# A helical minibinder against the sigma factor SigB

The starting design was a 78-residue minibinder modelled with two helices lying against RNA polymerase sigma factor SigB from Bacillota, of which the sequence shown may be a single domain. Every structure was predicted and every binding outcome was inferred from those predictions, with nothing measured.

Target: MSSASNKQLELWRQYTDTKNPAIKEQLIIEYSNIVKYIAGRLSIYFGSNVEYDDLIGYGIFGLIDAIEKFDINKGVKFETYASLRIRGSIIDSIRELDWVPSP

Starting design: QELSEKEREEEEEREMEEAFEKAFIRLALYLTNAMKEAEAASEGASKEDKKRARKRFKKIFKKYFRKFRKAAKAYRRQ

Folding the sequences together gives this model.
Amino acid sequence: MSSASNKQLELWRQYTDTKNPAIKEQLIIEYSNIVKYIAGRLSIYFGSNVEYDDLIGYGIFGLIDAIEKFDINKGVKFETYASLRIRGSIIDSIRELDWVPSP
Amino acid sequence: QELSEKEREEEEEREMEEAFEKAFIRLALYLTNAMKEAEAASEGASKEDKKRARKRFKKIFKKYFRKFRKAAKAYRRQ
């Protein structure tokens, strides 16, 4: 049932076993489209006050964090976990720059 | 013919975009690792100081990404 490609599965096995930084780089590349998708949707939501390229940058930071913290044994798809962390990273970074703090 | 040239130009643009994205991901990894090393070396720093440093790092990271993307777009136009 997993829709993950053979390349993705092999990268995750190698990263889990070794924590090799070169494998982490490849994982980021493999999943960078998630960042583009989320940034695109949030760019529409926030409108002209934010630039898409800025959201991409915040999202990549979130993706790195997600890869480092993901536990393949939890039975959750990485894309689902990563989407939550990427969206949170983008929103937090927008709040950091210009938004009034939540009461 | 003309279609062959257009197809070649489109492939070159795609490859350049991928190369810029890969280079930026490597830069992001480098900066993230540098931040973690600085945090580890500052073990005595307060939790508030570490949060402040992380916020500044995110702002610098954003500025680098914006500059990198602008340069990539300008390069493709010229």
């Amino acid at each position: 049932m997993s829709s993950a490609s053979n390349k993705q599965l092999e990268l995750w096995r190698q990263y889990t076993d070794t924590k090799n930084p070169a494998i982490k780089e490849q994982l980021i590349i493999e999943y960078s489209n998630i960042v583009k998708y989320i940034a695109g949707r949030l760019s529409i939501y926030f409108g002209s006050n934010v630039e898409y390229d800025d959201l991409i940058g915040y999202g990549i930071f979130g993706l790195i964090d997600a890869i480092e913290k993901f536990d393949i044994n939890k039975g959750v798809k990485f894309e689902t976990y990563a989407s939550l962390r990427i969206r949170g990273s983008i929103i937090d970074s927008i709040r950091e720059l210009d938004w009034v703090p939540s009461p | 013919q003309e279609l062959s040239e257009k197809e070649r130009e489109e492939e070159e643009e795609r490859e350049m975009e991928e190369a810029f994205e890969k280079a930026f991901i490597r830069l992001a990894l480098y900066l993230t690792n540098a931040m973690k090393e600085a945090e580890a070396a500052s073990e005595g720093a307060s939790k508030e100081d570490k949060k402040r440093a992380r916020k500044r790092f995110k702002k610098i990271f954003k500025k680098y990404f914006r500059k990198f993307r602008k340069a990539a777009k300008a390069y493709r136009r010229q």

On binder helix 1, F24, I25 and L29 rested on a hydrophobic surface formed by target I28, I29, I60 and I64, while binder E21 and R26 made salt bridges to target K36 and E25. On helix 2, binder F61 and F65 covered target G57, and binder R66, R69 and K73 faced the acidic patch of target E51, D53 and D54. Replacements always refer to the binder, and each variant was compared with the parent sequence, the best design up to that point.

## Helix 1 and the surface around target G57 and F61

T32W with K62S was predicted to benefit binding relative to the parent sequence. Binder T32 had only grazed the target, whereas the tryptophan lay across target F61, I64, D65 and E68 and hydrogen-bonded to E68. An indole suits such a border, offering a broad nonpolar face and a hydrogen-bond donor. Binder S62 kept the lysine's contact with target Y58 and added a hydrogen bond to it. Both replacements were carried forward, their separate contributions unresolved.

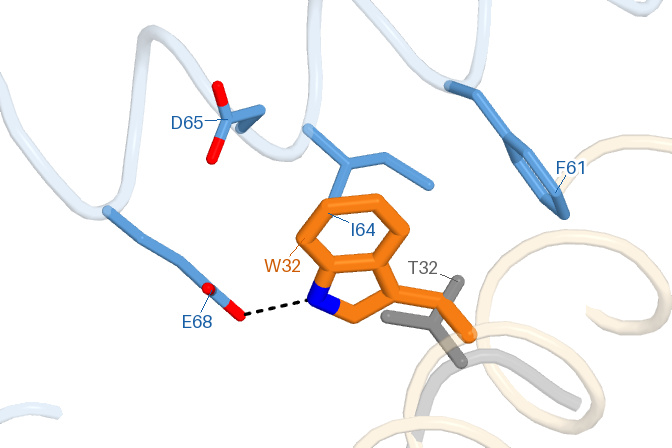
T32W beside target F61, I64, D65 and E68, with the old side chain in gray, the new one in orange and target residues in blue. Only one of the repeated predictions is pictured each time, with dashes for its possible hydrogen bonds; the description keeps to bonds found in a majority of the models.

Following E21S and W32N, predicted binding was reduced. The serine lost the glutamate's hydrogen bond to target S32 and salt bridge to target K36. The asparagine still reached target F61 and I64, but not D65 or E68. Either loss could have contributed.

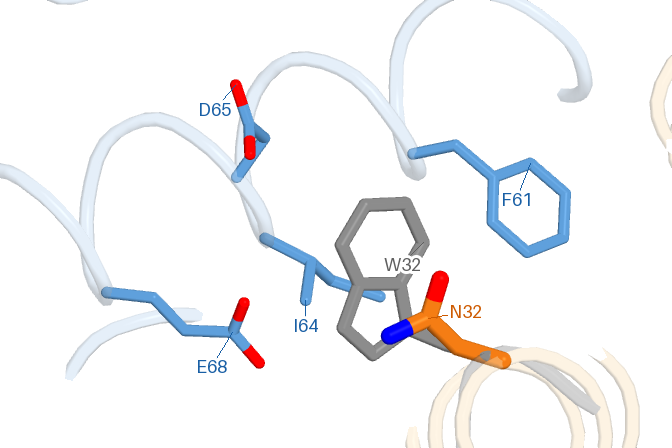
W32N with target F61, I64, D65 and E68.

With E21N and A28E, modelled binding deteriorated. Binder N21 made only glancing contact with target K36, and binder E28 pressed against target G57 and I60, where alanine had made little contact. Placing a carboxylate on this nonpolar surface probably carried a desolvation cost.

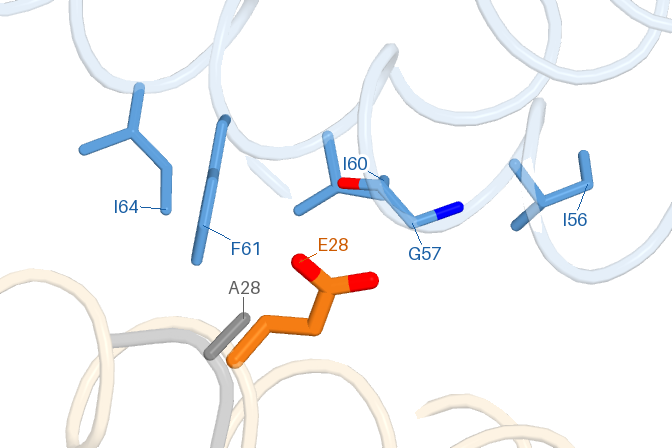
A28E among target I56, G57, I60, F61 and I64.

L29G, F65R and R66K together were expected to be strongly detrimental, and the complex could not be modelled with confidence. Binder L29 had contacted target E25, I28 and I64, binder F65 had covered target D53, I56 and G57, and binder R66 had paired with target D54. Removing hydrophobic side chains from both helices was a plausible cause, and glycine also tends to destabilize a helix.

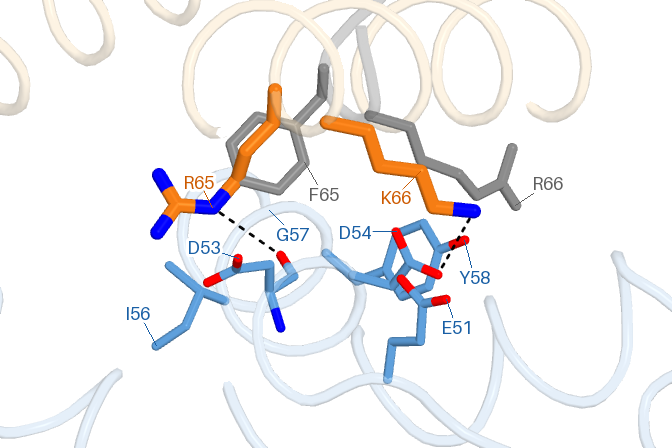
F65R and R66K near target E51, D53, D54, I56, G57 and Y58.

## The region around target S93 and the helix 1 face

After K55E, predicted binding was enhanced, and the replacement was retained. The lysine had rested against target E96. The glutamate touched target D92 as well and hydrogen-bonded to target S93, while binder K58 gained hydrogen bonds to target S89. These gains apparently outweighed the like charge near target D92, so net charge alone was a poor guide here.

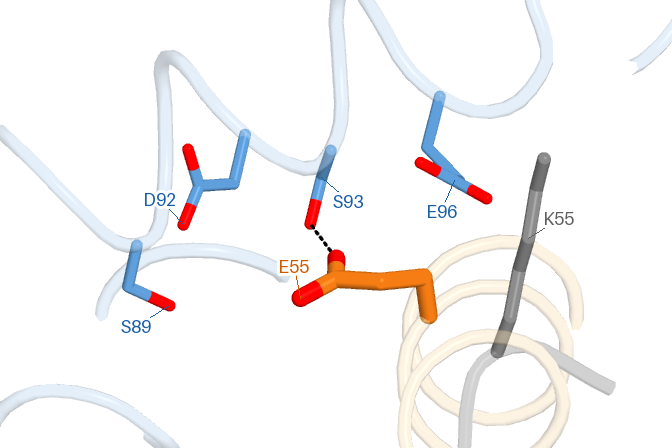
K55E with target S89, D92, S93 and E96.

For F24K, A28K and R52I, modelled binding deteriorated sharply, and no reliable binding mode emerged. Binder F24 had lain on target I56 and I60, and binder A28 on target F61, while binder R52 had been marginal to the interface. Lysines directed at this hydrophobic surface were the likeliest difficulty, though none of the replacements was isolated.

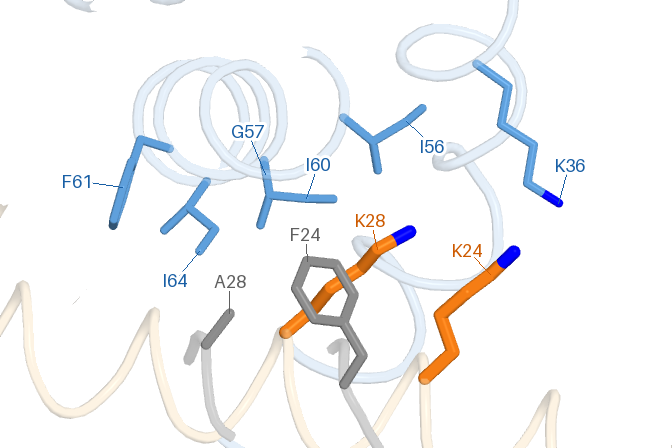
A28K and F24K near target K36, I56, G57, I60, F61 and I64.

I25F with K58S was predicted to be strongly detrimental. The phenylalanine kept the isoleucine's contacts with target I28 and I29 and extended to S32 and I60, but binder F24 lost its hold on target I56 and I60. Binder S58 remained against target F61 without the lysine's hydrogen bonds to target S89 and S93. The larger ring may have displaced its neighbour, and the lost hydrogen bonds may have added to the cost.

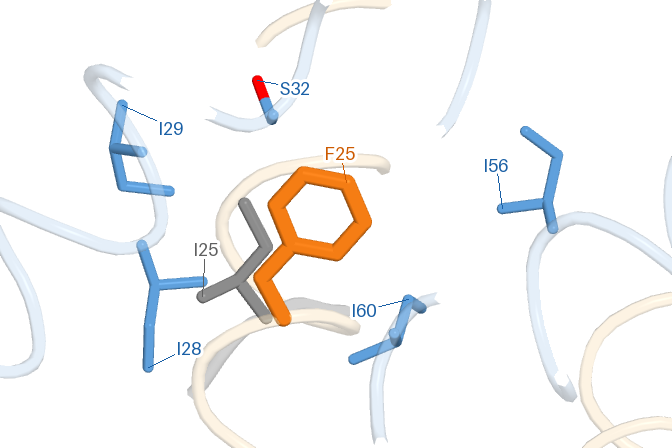
I25F with target I28, I29, S32, I56 and I60.

Following E21Y and A28D, predicted binding was greatly reduced, with no dependable placement of the binder. The tyrosine removed the charge that had paired with target K36, and the aspartate replaced a methyl group resting on target F61. As with A28E and A28K, a charge at this position seemed poorly tolerated, although each came with other changes.

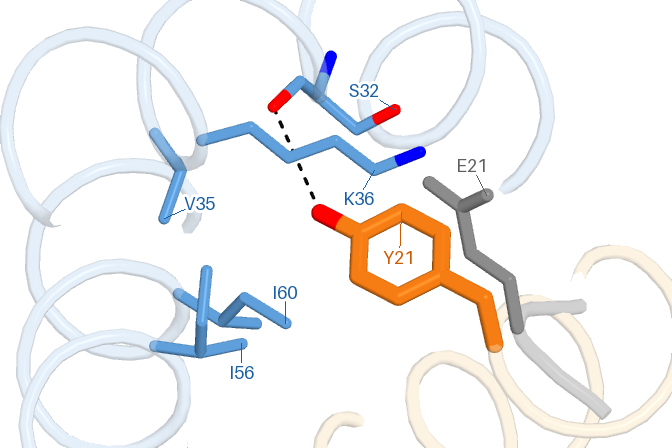
E21Y near target S32, V35, K36, I56 and I60.

With L29F and E55L, modelled binding fell below that of the parent sequence. Like leucine, binder F29 touched target K24, E25 and I28, but it exchanged target I64 for P21, and binder F24 lost contact with target I56 and I60. Binder L55 kept contact with target E96 but gave up the hydrogen bond to target S93.

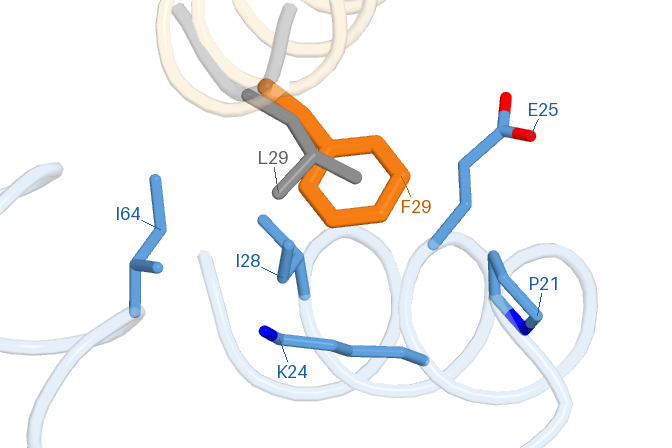
L29F with target P21, K24, E25, I28 and I64.

A28M with L29F was also expected to be detrimental. The methionine added target I64 to the alanine's contact with target F61, while binder F29 again lost that isoleucine. Binder F24 lost its packing and binder I25 moved from target I28 to I60, just as in the preceding variant. The repeated rearrangement suggested that phenylalanine at position 29 disturbed the seating of helix 1.

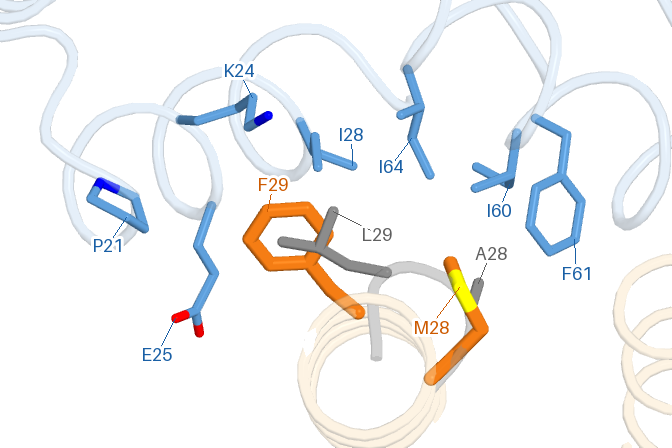
L29F and A28M with target P21, K24, E25, I28, I60, F61 and I64.

## The edges and centre of the binding face

Following E21T and K58Q, predicted binding was enhanced, and both were kept. Binder T21 lost the salt bridge to target K36 and only brushed target I29 and S32. Binder Q58 made no persistent contact, abandoning the lysine's contacts with target F61, S89 and S93. The binder shifted, bringing its L31 onto target F61 and its F68 onto target G57. The local contacts did not explain the gain, but the lost polar interactions were evidently dispensable in this arrangement.

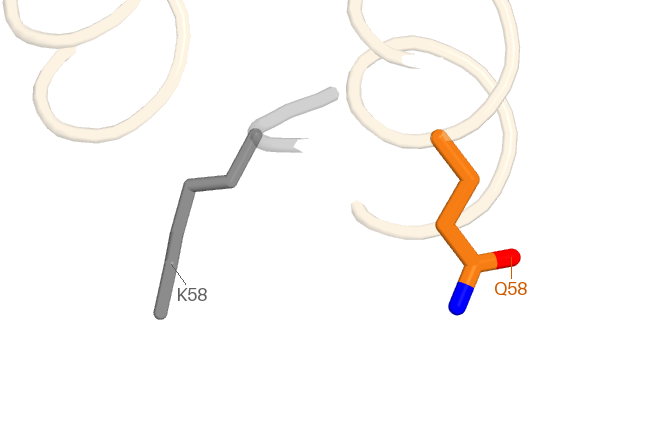
K58Q, with the old binder laid onto the new pose and no target residue close enough to be drawn.

With F24M and A72Y, modelled binding improved, and this variant became the parent sequence. Binder F24 had touched target I56 and I60, and binder A72 target I56, yet neither new side chain held a steady contact. The binder moved again: its R54 formed a salt bridge with target D65, and its F57 took over from its L31 and F68 on target F61. Any benefit therefore appeared to be indirect.

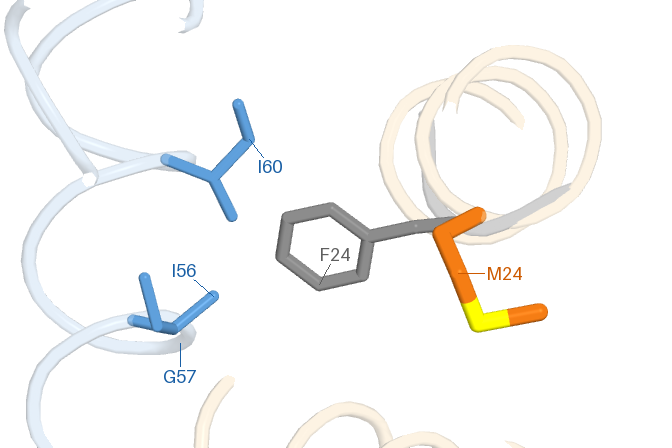
F24M with target I56, G57 and I60.

W32L, F61N and S62Y were predicted to be strongly detrimental. Binder L32 kept target F61 and I64 but lost D65 and E68, including the hydrogen bond. Binder N61 no longer covered target G57 and I60, and binder Y62 lay against target Y58, whereas the serine had touched target D54. The pose shifted, and binder R54 and F57 lost their recently gained contacts. Shrinking the aromatic residues at positions 32 and 61 probably left much of the hydrophobic surface poorly covered.

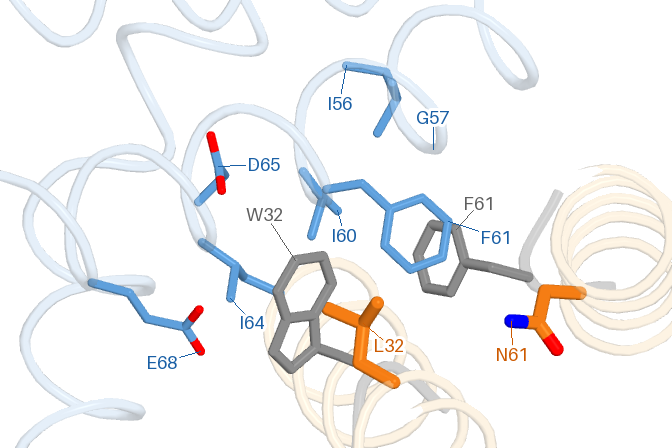
W32L and F61N with target I56, G57, I60, F61, I64, D65 and E68.

## The acidic patch and the interface periphery

After F65Y and R66K, predicted binding was essentially unaltered, and the parent sequence was kept. Tyrosine occupied the phenylalanine's site on target D53 and I56. Lysine preserved the arginine's salt bridge to target D54 and added one to target E51, while binder R69 lost its bridge to target D53. Conserving the ring and the positive charge seemed sufficient.

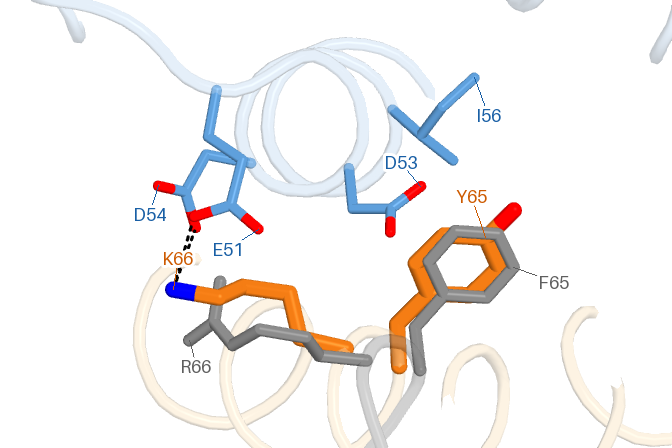
R66K and F65Y with target E51, D53, D54 and I56.

With K22R, I25V and E55L, modelled binding improved, and all were carried forward. Binder R22 stayed on target I29, and binder V25 on target I28 and I29. Binder L55 removed a like-charge approach to target E96 and packed against target S93, E96 and L97. Elsewhere, binder S62 gained a hydrogen bond to the backbone of target G57. E55L had earlier been part of a poorer variant, so that result may have reflected L29F or the earlier pose.

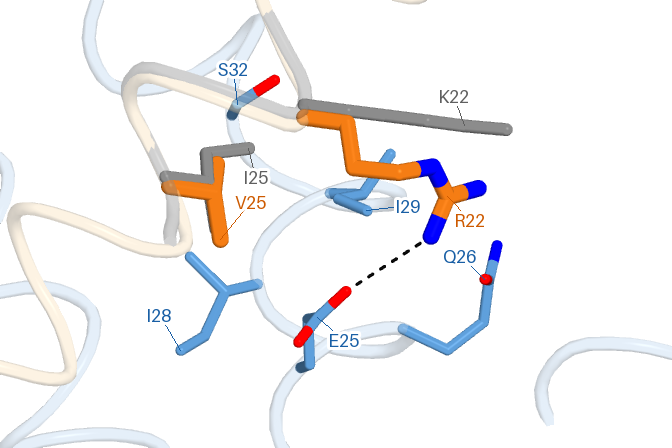
I25V and K22R with target E25, Q26, I28, I29 and S32.

N33D was expected to be neutral for binding and was not adopted. The asparagine had no lasting target contact, and the aspartate only skimmed target K24, apparently too loosely for the opposite charges to help.

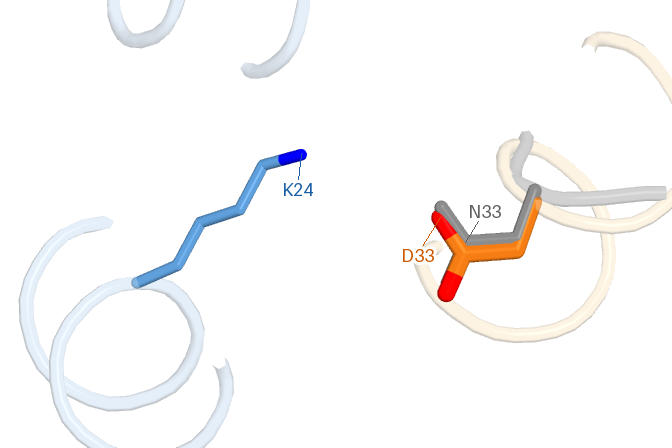
N33D near target K24.

Following F65Y, R66K and K73E, predicted binding was about the same, leaving the parent sequence in place. Binder Y65 again held target D53 and I56, and binder K66 bridged to target E51 instead of D54. Position 73 made no steady contact as either residue, which probably explained why its charge reversal was tolerated.

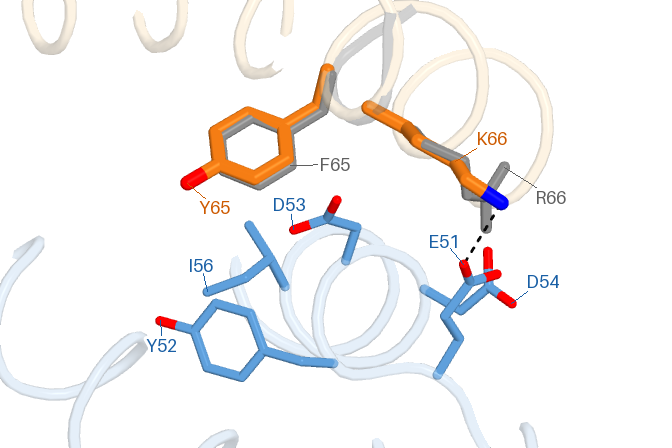
R66K and F65Y with target E51, Y52, D53, D54 and I56.

For M35W, R52D and S62N, modelled binding deteriorated. The tryptophan lost the methionine's contact with target F61, and the aspartate placed a negative charge near target E96, which the arginine had only lightly touched. Binder S62 had hydrogen-bonded to the backbone of target D53, D54 and G57, whereas asparagine kept only the bond to D54. Binder R54 also lost its salt bridge to target D65. Each replacement thus had a plausible cost.

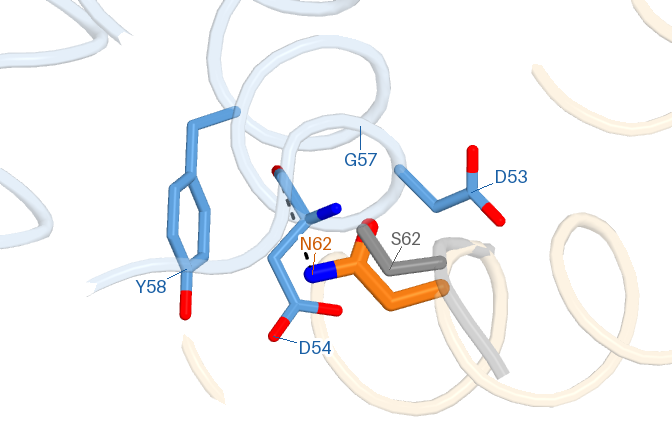
S62N with target D53, D54, G57 and Y58.

R66K with R76I was predicted to be neutral and was not retained. Binder K66 kept the contacts with target D53 and D54 and also paired with target E51, while position 76 had no consistent target contact before or after. Lysine again appeared to be an adequate substitute for arginine at this patch.

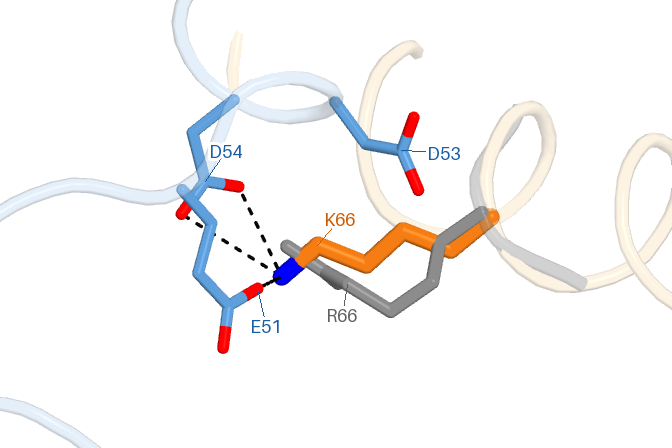
R66K with target E51, D53 and D54.

## The resulting interface

The best design came from the K22R, I25V and E55L variant. Relative to the start it carried E21T, K22R, F24M, I25V, T32W, K55L, K58Q, K62S and A72Y. Its interface was modelled confidently, and its predicted binding was far better than that of the starting design.

Final design: QELSEKEREEEEEREMEEAFTRAMVRLALYLWNAMKEAEAASEGASKEDKKRARLRFQKIFSKYFRKFRKAYKAYRRQ

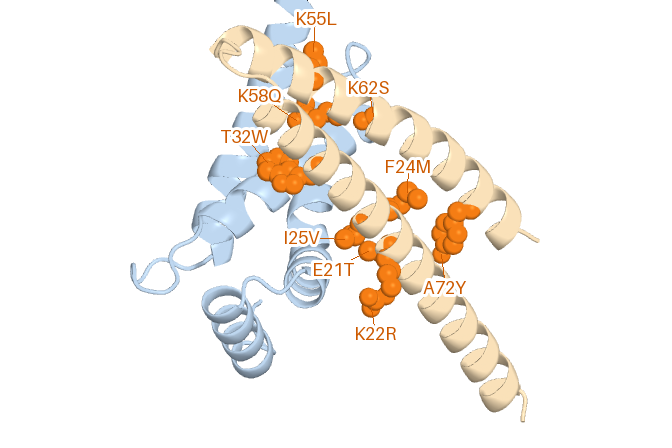
The whole final complex, with the target in pale blue, the binder in pale orange and side chains that differ from the start as orange spheres.

Because most replacements came in groups, the preferences at single positions remained inferences. The predictions favored broad hydrophobic coverage of target I28, I29, I56, G57, I60, F61 and I64. On binder helix 1, this meant aliphatic side chains at 25 and 29, alanine at 28, and a tryptophan at 32 that could also hydrogen-bond to target E68. Binder L31, M35 and F57 surrounded target F61. On helix 2, phenylalanine at 61 and either phenylalanine or tyrosine at 65 covered the region around target I56.

Around this core, the predictions favored a small serine at binder position 62 to reach the target backbone, positive residues at 66 and 69 against the acidic patch, and arginines at 26 and 54 to pair with target E25 and D65. Position 55 did better with glutamate than lysine, and in the final pose held a leucine against target S93, E96 and L97. Binder positions 33, 73 and 76 tolerated the changes tried.

The predictions argued against charged residues at binder positions 24 and 28, phenylalanine at 25 or 29, and larger side chains at 62. They also disfavored variants that gave up the aromatic rings at 32, 61 or 65.